Shaping a minibinder for an IrrE N-terminal-like domain

The surface we are covering belongs to an IrrE N-terminal-like domain-containing protein from Dyadobacter. It combines the loop at the start of the chain with a largely hydrophobic patch of helices and adjoining loops. Our binder, 65 residues long, meets it with a helix and a set of strands.

The target sequence: MSILTGQTLFNQKDLNNRADLLSLANTFLSDAEQLFGPRTSGHTLVECWYHDDGPEIFYPESGGIAIRLSSDSKGDPRQIIYQLAHEVVHCISPLGGGLHANVLEEGLAVYFSVITVRKYGLSIKPKMKSYIQALSIVEPYLTKHSSFIKIVRQQEPYICKITKDLLLNLGIDICEQDAISLSEKFDRFE

The starting binder: MKLTPDEVIRAFRRELPDARLVFENPSTGLRIVESPEYRLNVFRLGSKAFMALRRRGEPDVFKVL

Structure prediction before any mutation:
Amino acid sequence: MSILTGQTLFNQKDLNNRADLLSLANTFLSDAEQLFGPRTSGHTLVECWYHDDGPEIFYPESGGIAIRLSSDSKGDPRQIIYQLAHEVVHCISPLGGGLHANVLEEGLAVYFSVITVRKYGLSIKPKMKSYIQALSIVEPYLTKHSSFIKIVRQQEPYICKITKDLLLNLGIDICEQDAISLSEKFDRFE
Amino acid sequence: MKLTPDEVIRAFRRELPDARLVFENPSTGLRIVESPEYRLNVFRLGSKAFMALRRRGEPDVFKVL
Repeated sequence: MSILTGQTLFNQKDLNNRADLLSLANTFLSDAEQLFGPRTSGHTLVECWYHDDGPEIFYPESGGIAIRLSSDSKGDPRQIIYQLAHEVVHCISPLGGGLHANVLEEGLAVYFSVITVRKYGLSIKPKMKSYIQALSIVEPYLTKHSSFIKIVRQQEPYICKITKDLLLNLGIDICEQDAISLSEKFDRFE
Repeated sequence: MKLTPDEVIRAFRRELPDARLVFENPSTGLRIVESPEYRLNVFRLGSKAFMALRRRGEPDVFKVL
């Protein structure tokens, strides 16, 4: 039996237990809350599973929040970690009721995804230019001022509602152009 | 029969006697064992254990344990 070159028969079961994925999602959500502050009240993560429309957040009629991972992430632990970490950031201050993520929120989601993948000794980068740009704007400020999201969320708990003026008034050195960019509605592009 | 993370590490070190444990993260169950040519990660994700095997200059290969 060779781990390097021979055929090794491994159990093909991946994370295909719904309770297991939900437990992992709650662990990642707790980690995200340590960085970005507590989730807004009244939100319960009730489900995490694979779906053809994933990755996304879904709001079941029975209540709560569900995370959908892409169906093609099944069996790919790097993608599972990356997608799950991304979506739990959206669970902190959920976008239900027609809210849209701003550049800040998506930048935080990508940032958290990248650092969470690193906790497993793996690496990944965003591929889409819009996500790369969002990360590039927010990451230097998080590096220098690790608590700044917690601080601004004392004034505005919903990340997607954080305005340019709130960012400029934090007492950290966010330049006006970056404050404008971070507060704009996020649109995906290549 | 499935291999446990310890069994995978032992098999890896048996084939590569110069391999050394270079990092641990108990919160993820991560152990990284590295030789000049190969890097082995074992870790937990939920209730399952995984391995990632990487040969220098090539992508990771993942297996469920």

At the outset, the binder's helix lies against target I3 and L4, while its strands reach target L15, L24, P77, I81 and Y120. Every structure and outcome here is a computer prediction, and none has been measured. Each candidate is built from, and compared with, the current lead, and substitutions always refer to the binder.

1. We begin with V8L+F12W+L30W+L53Y, which is expected to reduce affinity sharply. In the starting design, binder V8, F12 and L53 gather around target I3 and L4, and L30 rests against target Y120 and G121. All four side chains grow, and the model can no longer place the binder reliably. Crowding is a reasonable guess, though we cannot say where.

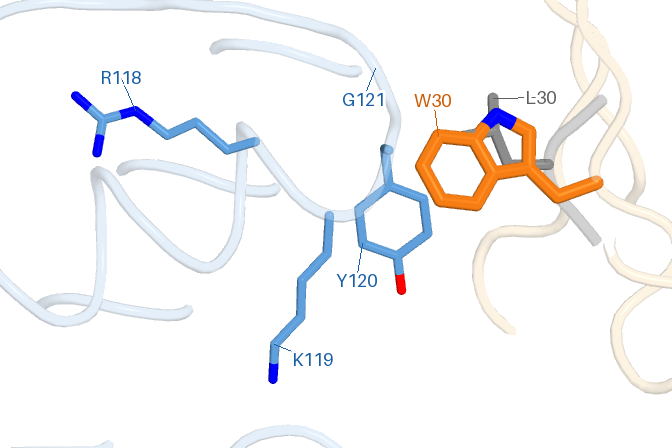
L30W beside target K119, Y120 and G121, with the old side chain in gray, the new one in orange and target residues in blue. Here and below, any dashes link polar atoms that lie close in one sampled model; a bond that most other predictions lack is treated as absent in the text.

2. L3F+E15D+R39A+L45N is a much poorer predicted binder, with no dependable bound structure. Binder L3 lies against target M1, E15 hydrogen-bonds to target S2 and the backbone of I3, and R39 bonds to the backbone of target G121. L45 sits among target L24, P77, I81 and Y120. Aspartate shortens the reach at 15, alanine cannot hydrogen-bond through its side chain, and asparagine brings a polar amide into greasy surroundings. Any of these could contribute.

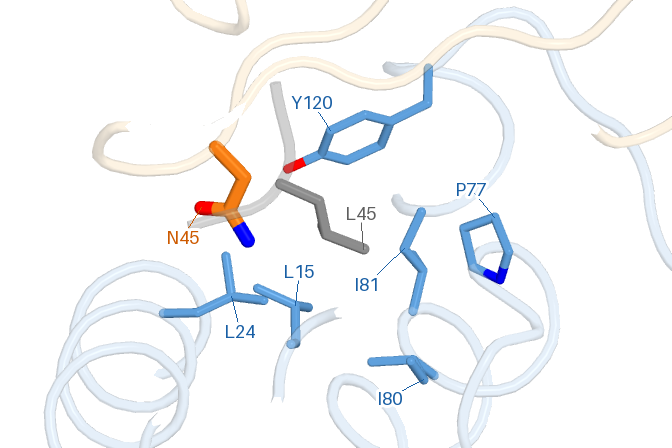
L45N, laid onto the earlier design's pose, among target L24, P77, I81 and Y120.

3. E15H, on its own, is predicted to be deleterious. The glutamate in the binder's helix hydrogen-bonds to target S2 and the I3 backbone, and also leans on L4. Histidine merely rests against I3. The loss spreads: binder F12 and L16 let go of target L4, and M51 lets go of I3. I infer that the glutamate holds the target's N-terminal loop where these hydrophobic residues can reach it.

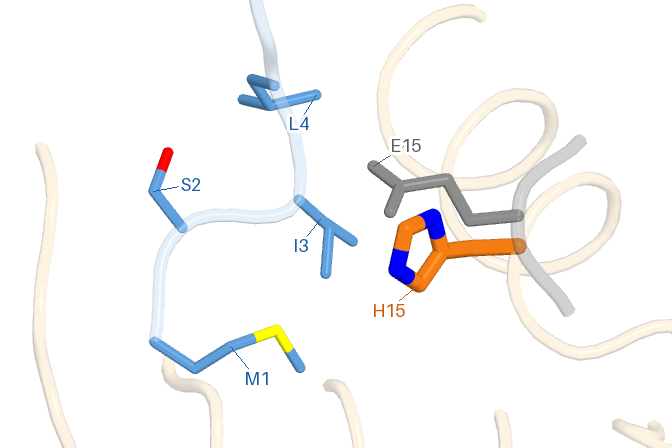
E15H next to target M1, S2, I3 and L4.

4. Next comes F50W, which is expected to enhance affinity greatly. On the binder's fourth strand, the phenylalanine lies against target L15 and P77. Tryptophan keeps both and extends to G75, suggesting that there is room here for a broader aromatic ring. Elsewhere, binder K2 gains a salt bridge with target D14, while the L45 backbone hydrogen-bonds to target N16 and K48 settles against that same residue. This single substitution earns the credit, and the candidate becomes the current lead.

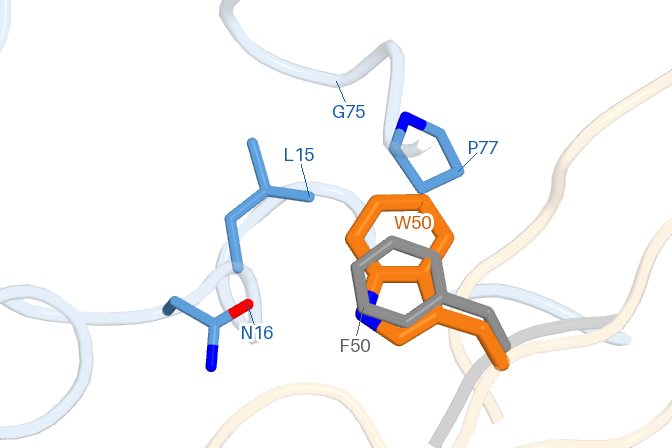
F50W with target L15, N16, G75 and P77.

5. With L30P+N41A+D60E+K63P, predicted affinity falls steeply, and the binder's placement becomes uncertain. Binder L30 covers target Y120 and G121, N41 hydrogen-bonds to their backbone, and D60 forms a salt bridge with target R78. K63 has no lasting contact in the current lead. Alanine removes the bonding amide, while glutamate keeps the charge but lengthens it. Both prolines fall in strands, where they lack the backbone NH used for pairing, so the fold itself may suffer.

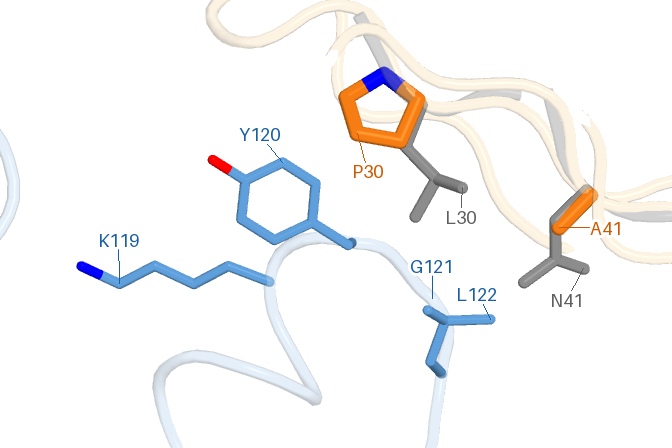
L30P and N41A near target K119, Y120, G121 and L122.

6. S35A is predicted to be neutral. This position lies in a binder loop, and neither serine nor alanine engages the target consistently. The hydroxyl seems dispensable, and we keep the current lead, with its serine.

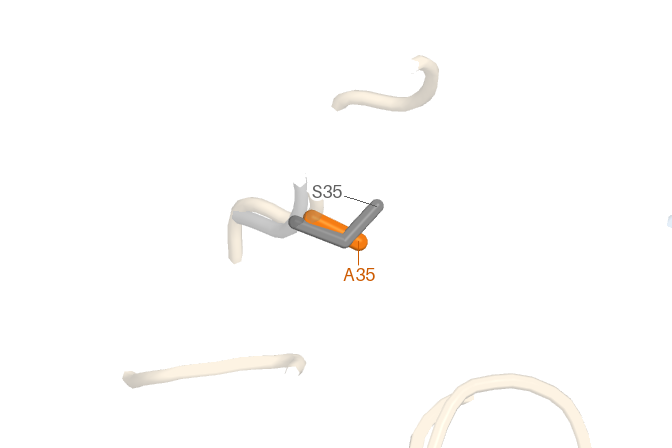
S35A, with no target residue close enough to be drawn.

7. A11E+T28I+A49G+K63Q is a better predicted binder. In a binder loop, isoleucine at 28 gives up threonine's hydrogen bond to the target K119 backbone but stays against K119 and Y120, whose long aliphatic stem and ring plausibly suit a nonpolar neighbor. E11 touches target I3 as alanine did, position 49 still has no regular partner, and Q63 just grazes target L9. Binder L45 now also reaches target I80, and the S47 backbone bonds to target D20. Meanwhile, binder N25 loses its bond to the K119 backbone, and L30 slips off G121. We cannot assign the gain to any one substitution, and all four join W50 in the current lead.

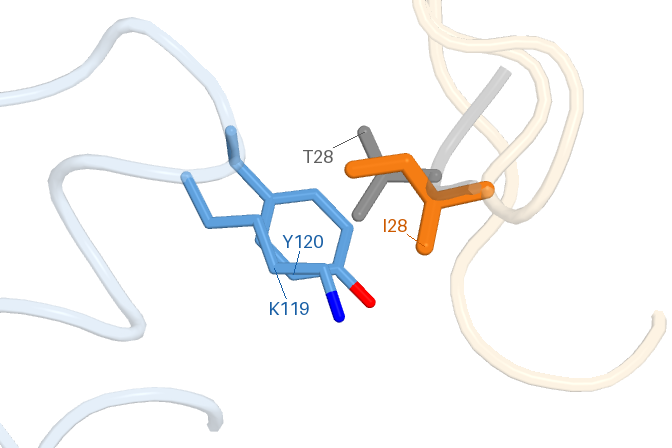
T28I beside target K119 and Y120.

8. Now take E15I+I28Y+L53I+V61I, predicted to be strongly deleterious. No trustworthy complex emerges, so we reason from the old contacts. Isoleucine at 15 cannot make the glutamate's hydrogen bonds to the target's N-terminal loop. The other substitutions add bulk against target K119 and Y120, shift the branching against L4, and lengthen the side chain against Q7 and T8. Candidate 3 makes position 15 a suspect, without clearing the rest.

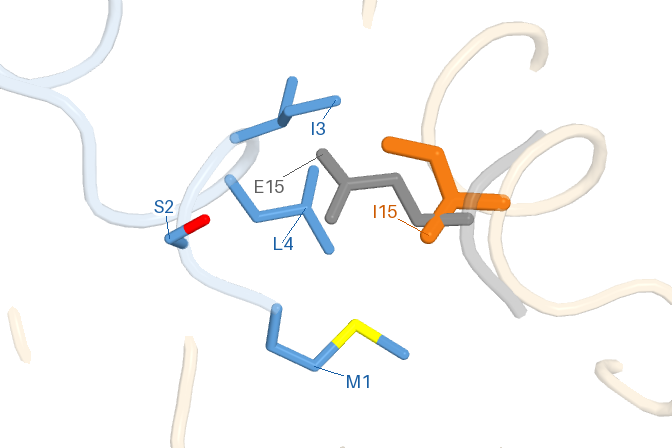
E15I alongside target M1, S2, I3 and L4.

9. V8F+F12M+F43M+V61F is expected to reduce affinity by a wide margin, and the model finds no convincing way to seat it. Binder F12 lies against target I3 and L4, and F43 against target P77 and Y120. Methionine trades each flat, rigid ring for a flexible chain. New rings appear at V8, which only brushes target I3, and at V61, beside target Q7 and T8. Everything stays hydrophobic, which suggests that shape matters too.

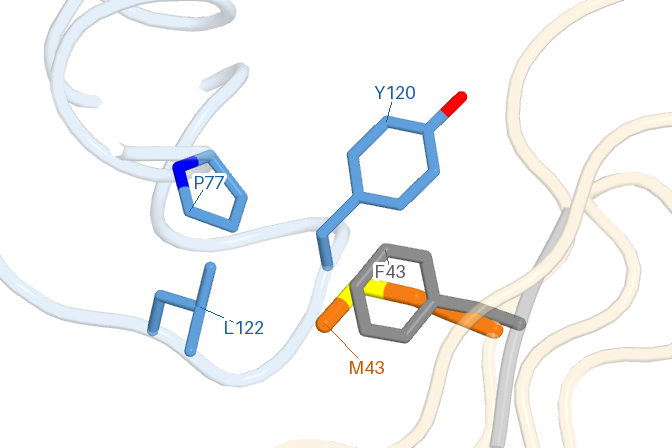
F43M near target P77, Y120 and L122.

10. For E15Q+Y38N+R44H+K48I, the prediction is a far poorer binder whose position is unresolved. Glutamine keeps the length of binder E15 but loses its charge, and asparagine removes the ring that Y38 sets against target L4. R44 makes only glancing contact with target Y120. K48 stretches along target D14, L15 and N16, a partly polar and acidic segment that probably suits lysine better than isoleucine. These effects cannot be separated.

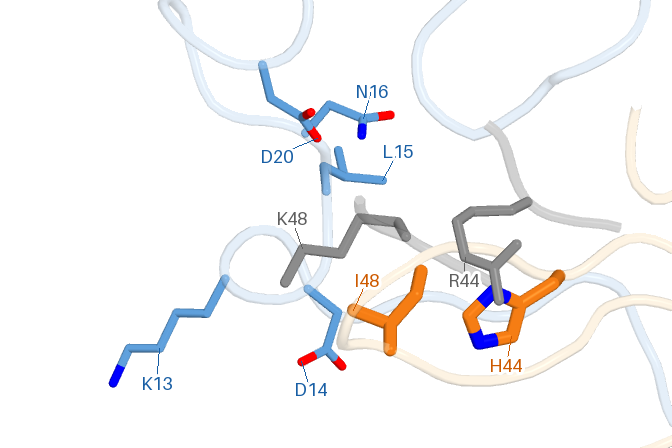
K48I and R44H, laid onto the earlier design's pose, with target K13, D14, L15, N16 and D20.

11. E15A+L45V+V61I+F62H is predicted to be highly deleterious, with no reliable binding arrangement. Alanine strips away the hydrogen bonds of binder E15. Valine may be too short to span target L24, P77, I80, I81 and Y120 as L45 does. Histidine puts a more polar ring where F62 meets target P77, R78 and L122. V61I recurs beside target Q7 and T8, but among such changes its own effect is unknown.

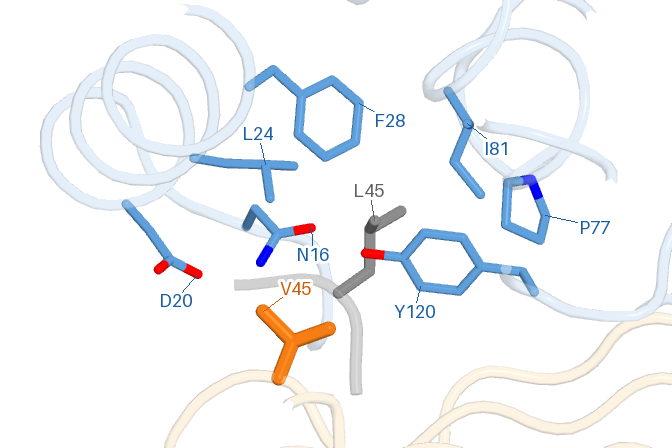
L45V, laid onto the earlier design's pose, amid target L24, F28, P77, I81 and Y120.

12. The combination E11V+L16N+I28L+V61S is expected to reduce affinity substantially. Here we do have a complex to inspect. Binder V11 still touches target I3, and L28 still meets target K119 and Y120. However, N16 only skims target L4, where leucine sat firmly, and S61 loses valine's hold on target Q7 and T8. Binder V8 and M51 gain contact with I3, evidently without compensating. The likeliest reading is that polar residues at 16 and 61 loosen the grip on the N-terminal loop, although neither is tested alone.

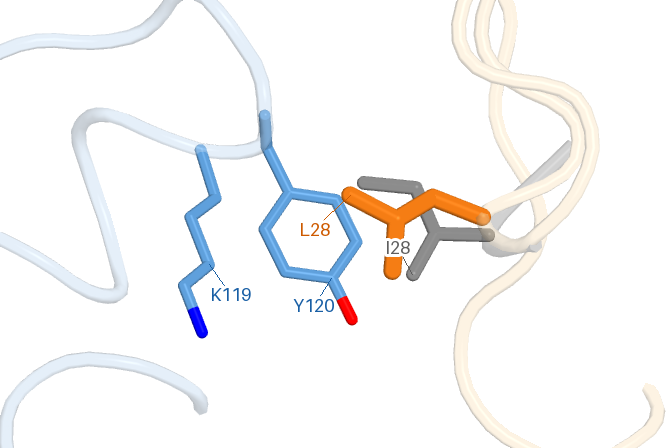
I28L against target K119 and Y120.

13. F12V+E15Y+N41W+F62N is a markedly poorer predicted binder, and its pose is in doubt. Valine shrinks the binder's cover over target I3 and L4, and asparagine removes the ring lying against target P77, R78 and L122. Bulky aromatics replace E15 and N41, which both hydrogen-bond to target backbone, at I3 and at Y120 and G121 respectively. Lost nonpolar contact and disrupted polar bonds could both play a part.

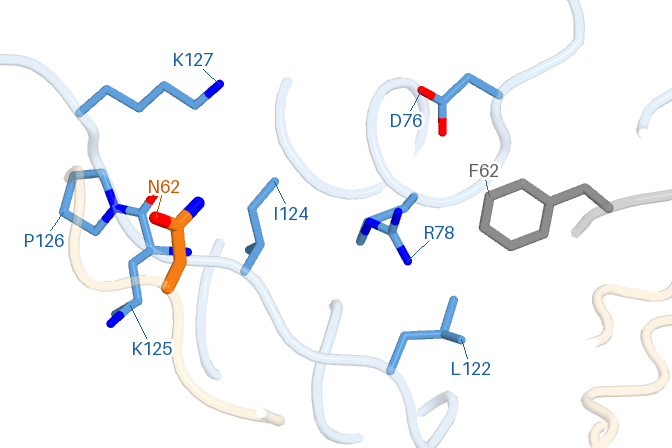
F62N, laid onto the earlier design's pose, near target D76, R78 and L122.

14. With E11Q+I28T+L45Q+F62L we get a large drop in predicted affinity and no settled complex. Binder position 11 loses its charge beside target I3, and 28 returns to threonine, which earlier leads accommodate. I am more suspicious of glutamine in the hydrophobic site of L45, and of leucine replacing the F62 ring against target P77, R78 and L122. That remains an inference, since neither position is changed in isolation.

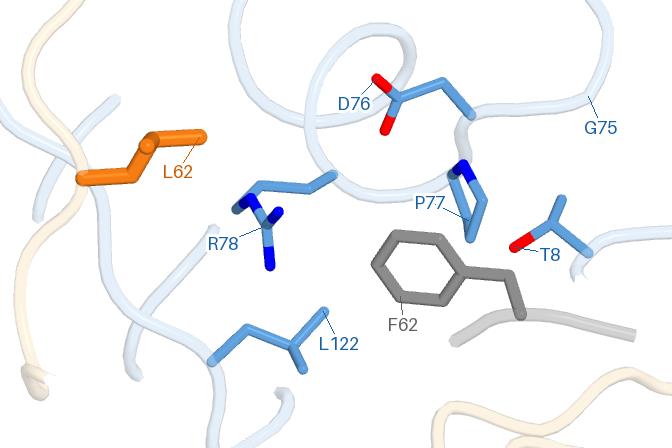
F62L, laid onto the earlier design's pose, with target T8, P77, R78 and L122.

15. V64Q is predicted to be severely deleterious. Valine, on the binder's fifth strand, rests against target D14. Glutamine instead hydrogen-bonds to the D14 backbone, and the M1 residues of the two chains come into contact, but binder K2 loses its salt bridge with D14. The new bond apparently fails to repay what is lost, though these modest shifts do not fully explain so large an effect.

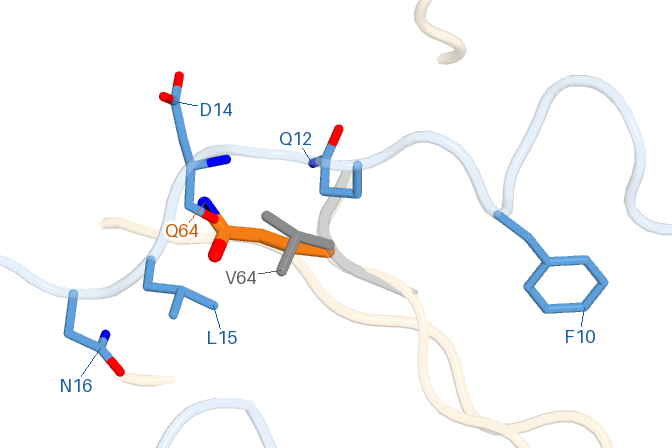
V64Q beside target F10, Q12, D14, L15 and N16.

The best design overall is candidate 7, which carries A11E+T28I+A49G+F50W+K63Q. It is a far better predicted binder than the start, and its interface is modelled with confidence.

Its sequence: MKLTPDEVIREFRRELPDARLVFENPSIGLRIVESPEYRLNVFRLGSKGWMALRRRGEPDVFQVL

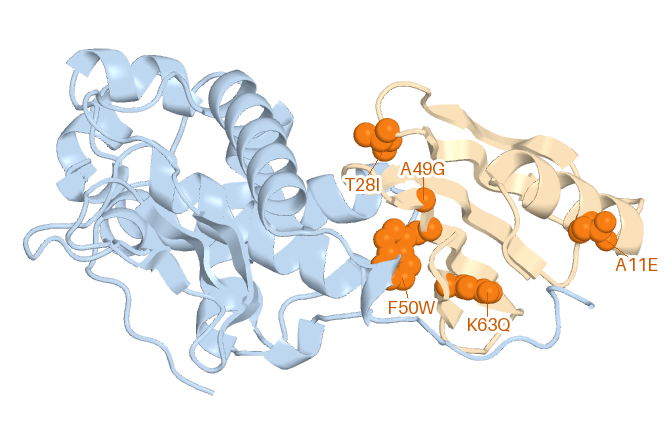
The whole final complex, with the target in pale blue, the binder in pale orange and side chains that differ from the start as orange spheres.

So what does this target want? The predictions most clearly favor tryptophan at binder position 50, spanning target L15, G75 and P77, glutamate over histidine at 15, bonding to target S2 and I3, and valine over glutamine at 64, where the lead also keeps the salt bridge from binder K2 to target D14. Each rests on a single substitution.

The remaining advice comes from contacts and grouped substitutions, so hold it more loosely. The predictions favor hydrophobic cover for target I3 and L4 from binder F12, L16, Y38 and L53, and valine at 61 beside target Q7 and T8. They favor leucine at 45 in the patch around target L24 and I81, aromatic rings at 43 and 62 against target P77, and isoleucine at 28 beside target Y120. Polar support comes from binder R39 and N41 at the target backbone around G121, S47 at target D20, K48 along target D14 to N16, and D60 at target R78. Avoid polar or smaller side chains at the hydrophobic positions, prolines in the strands, and enlarging several interface residues at once.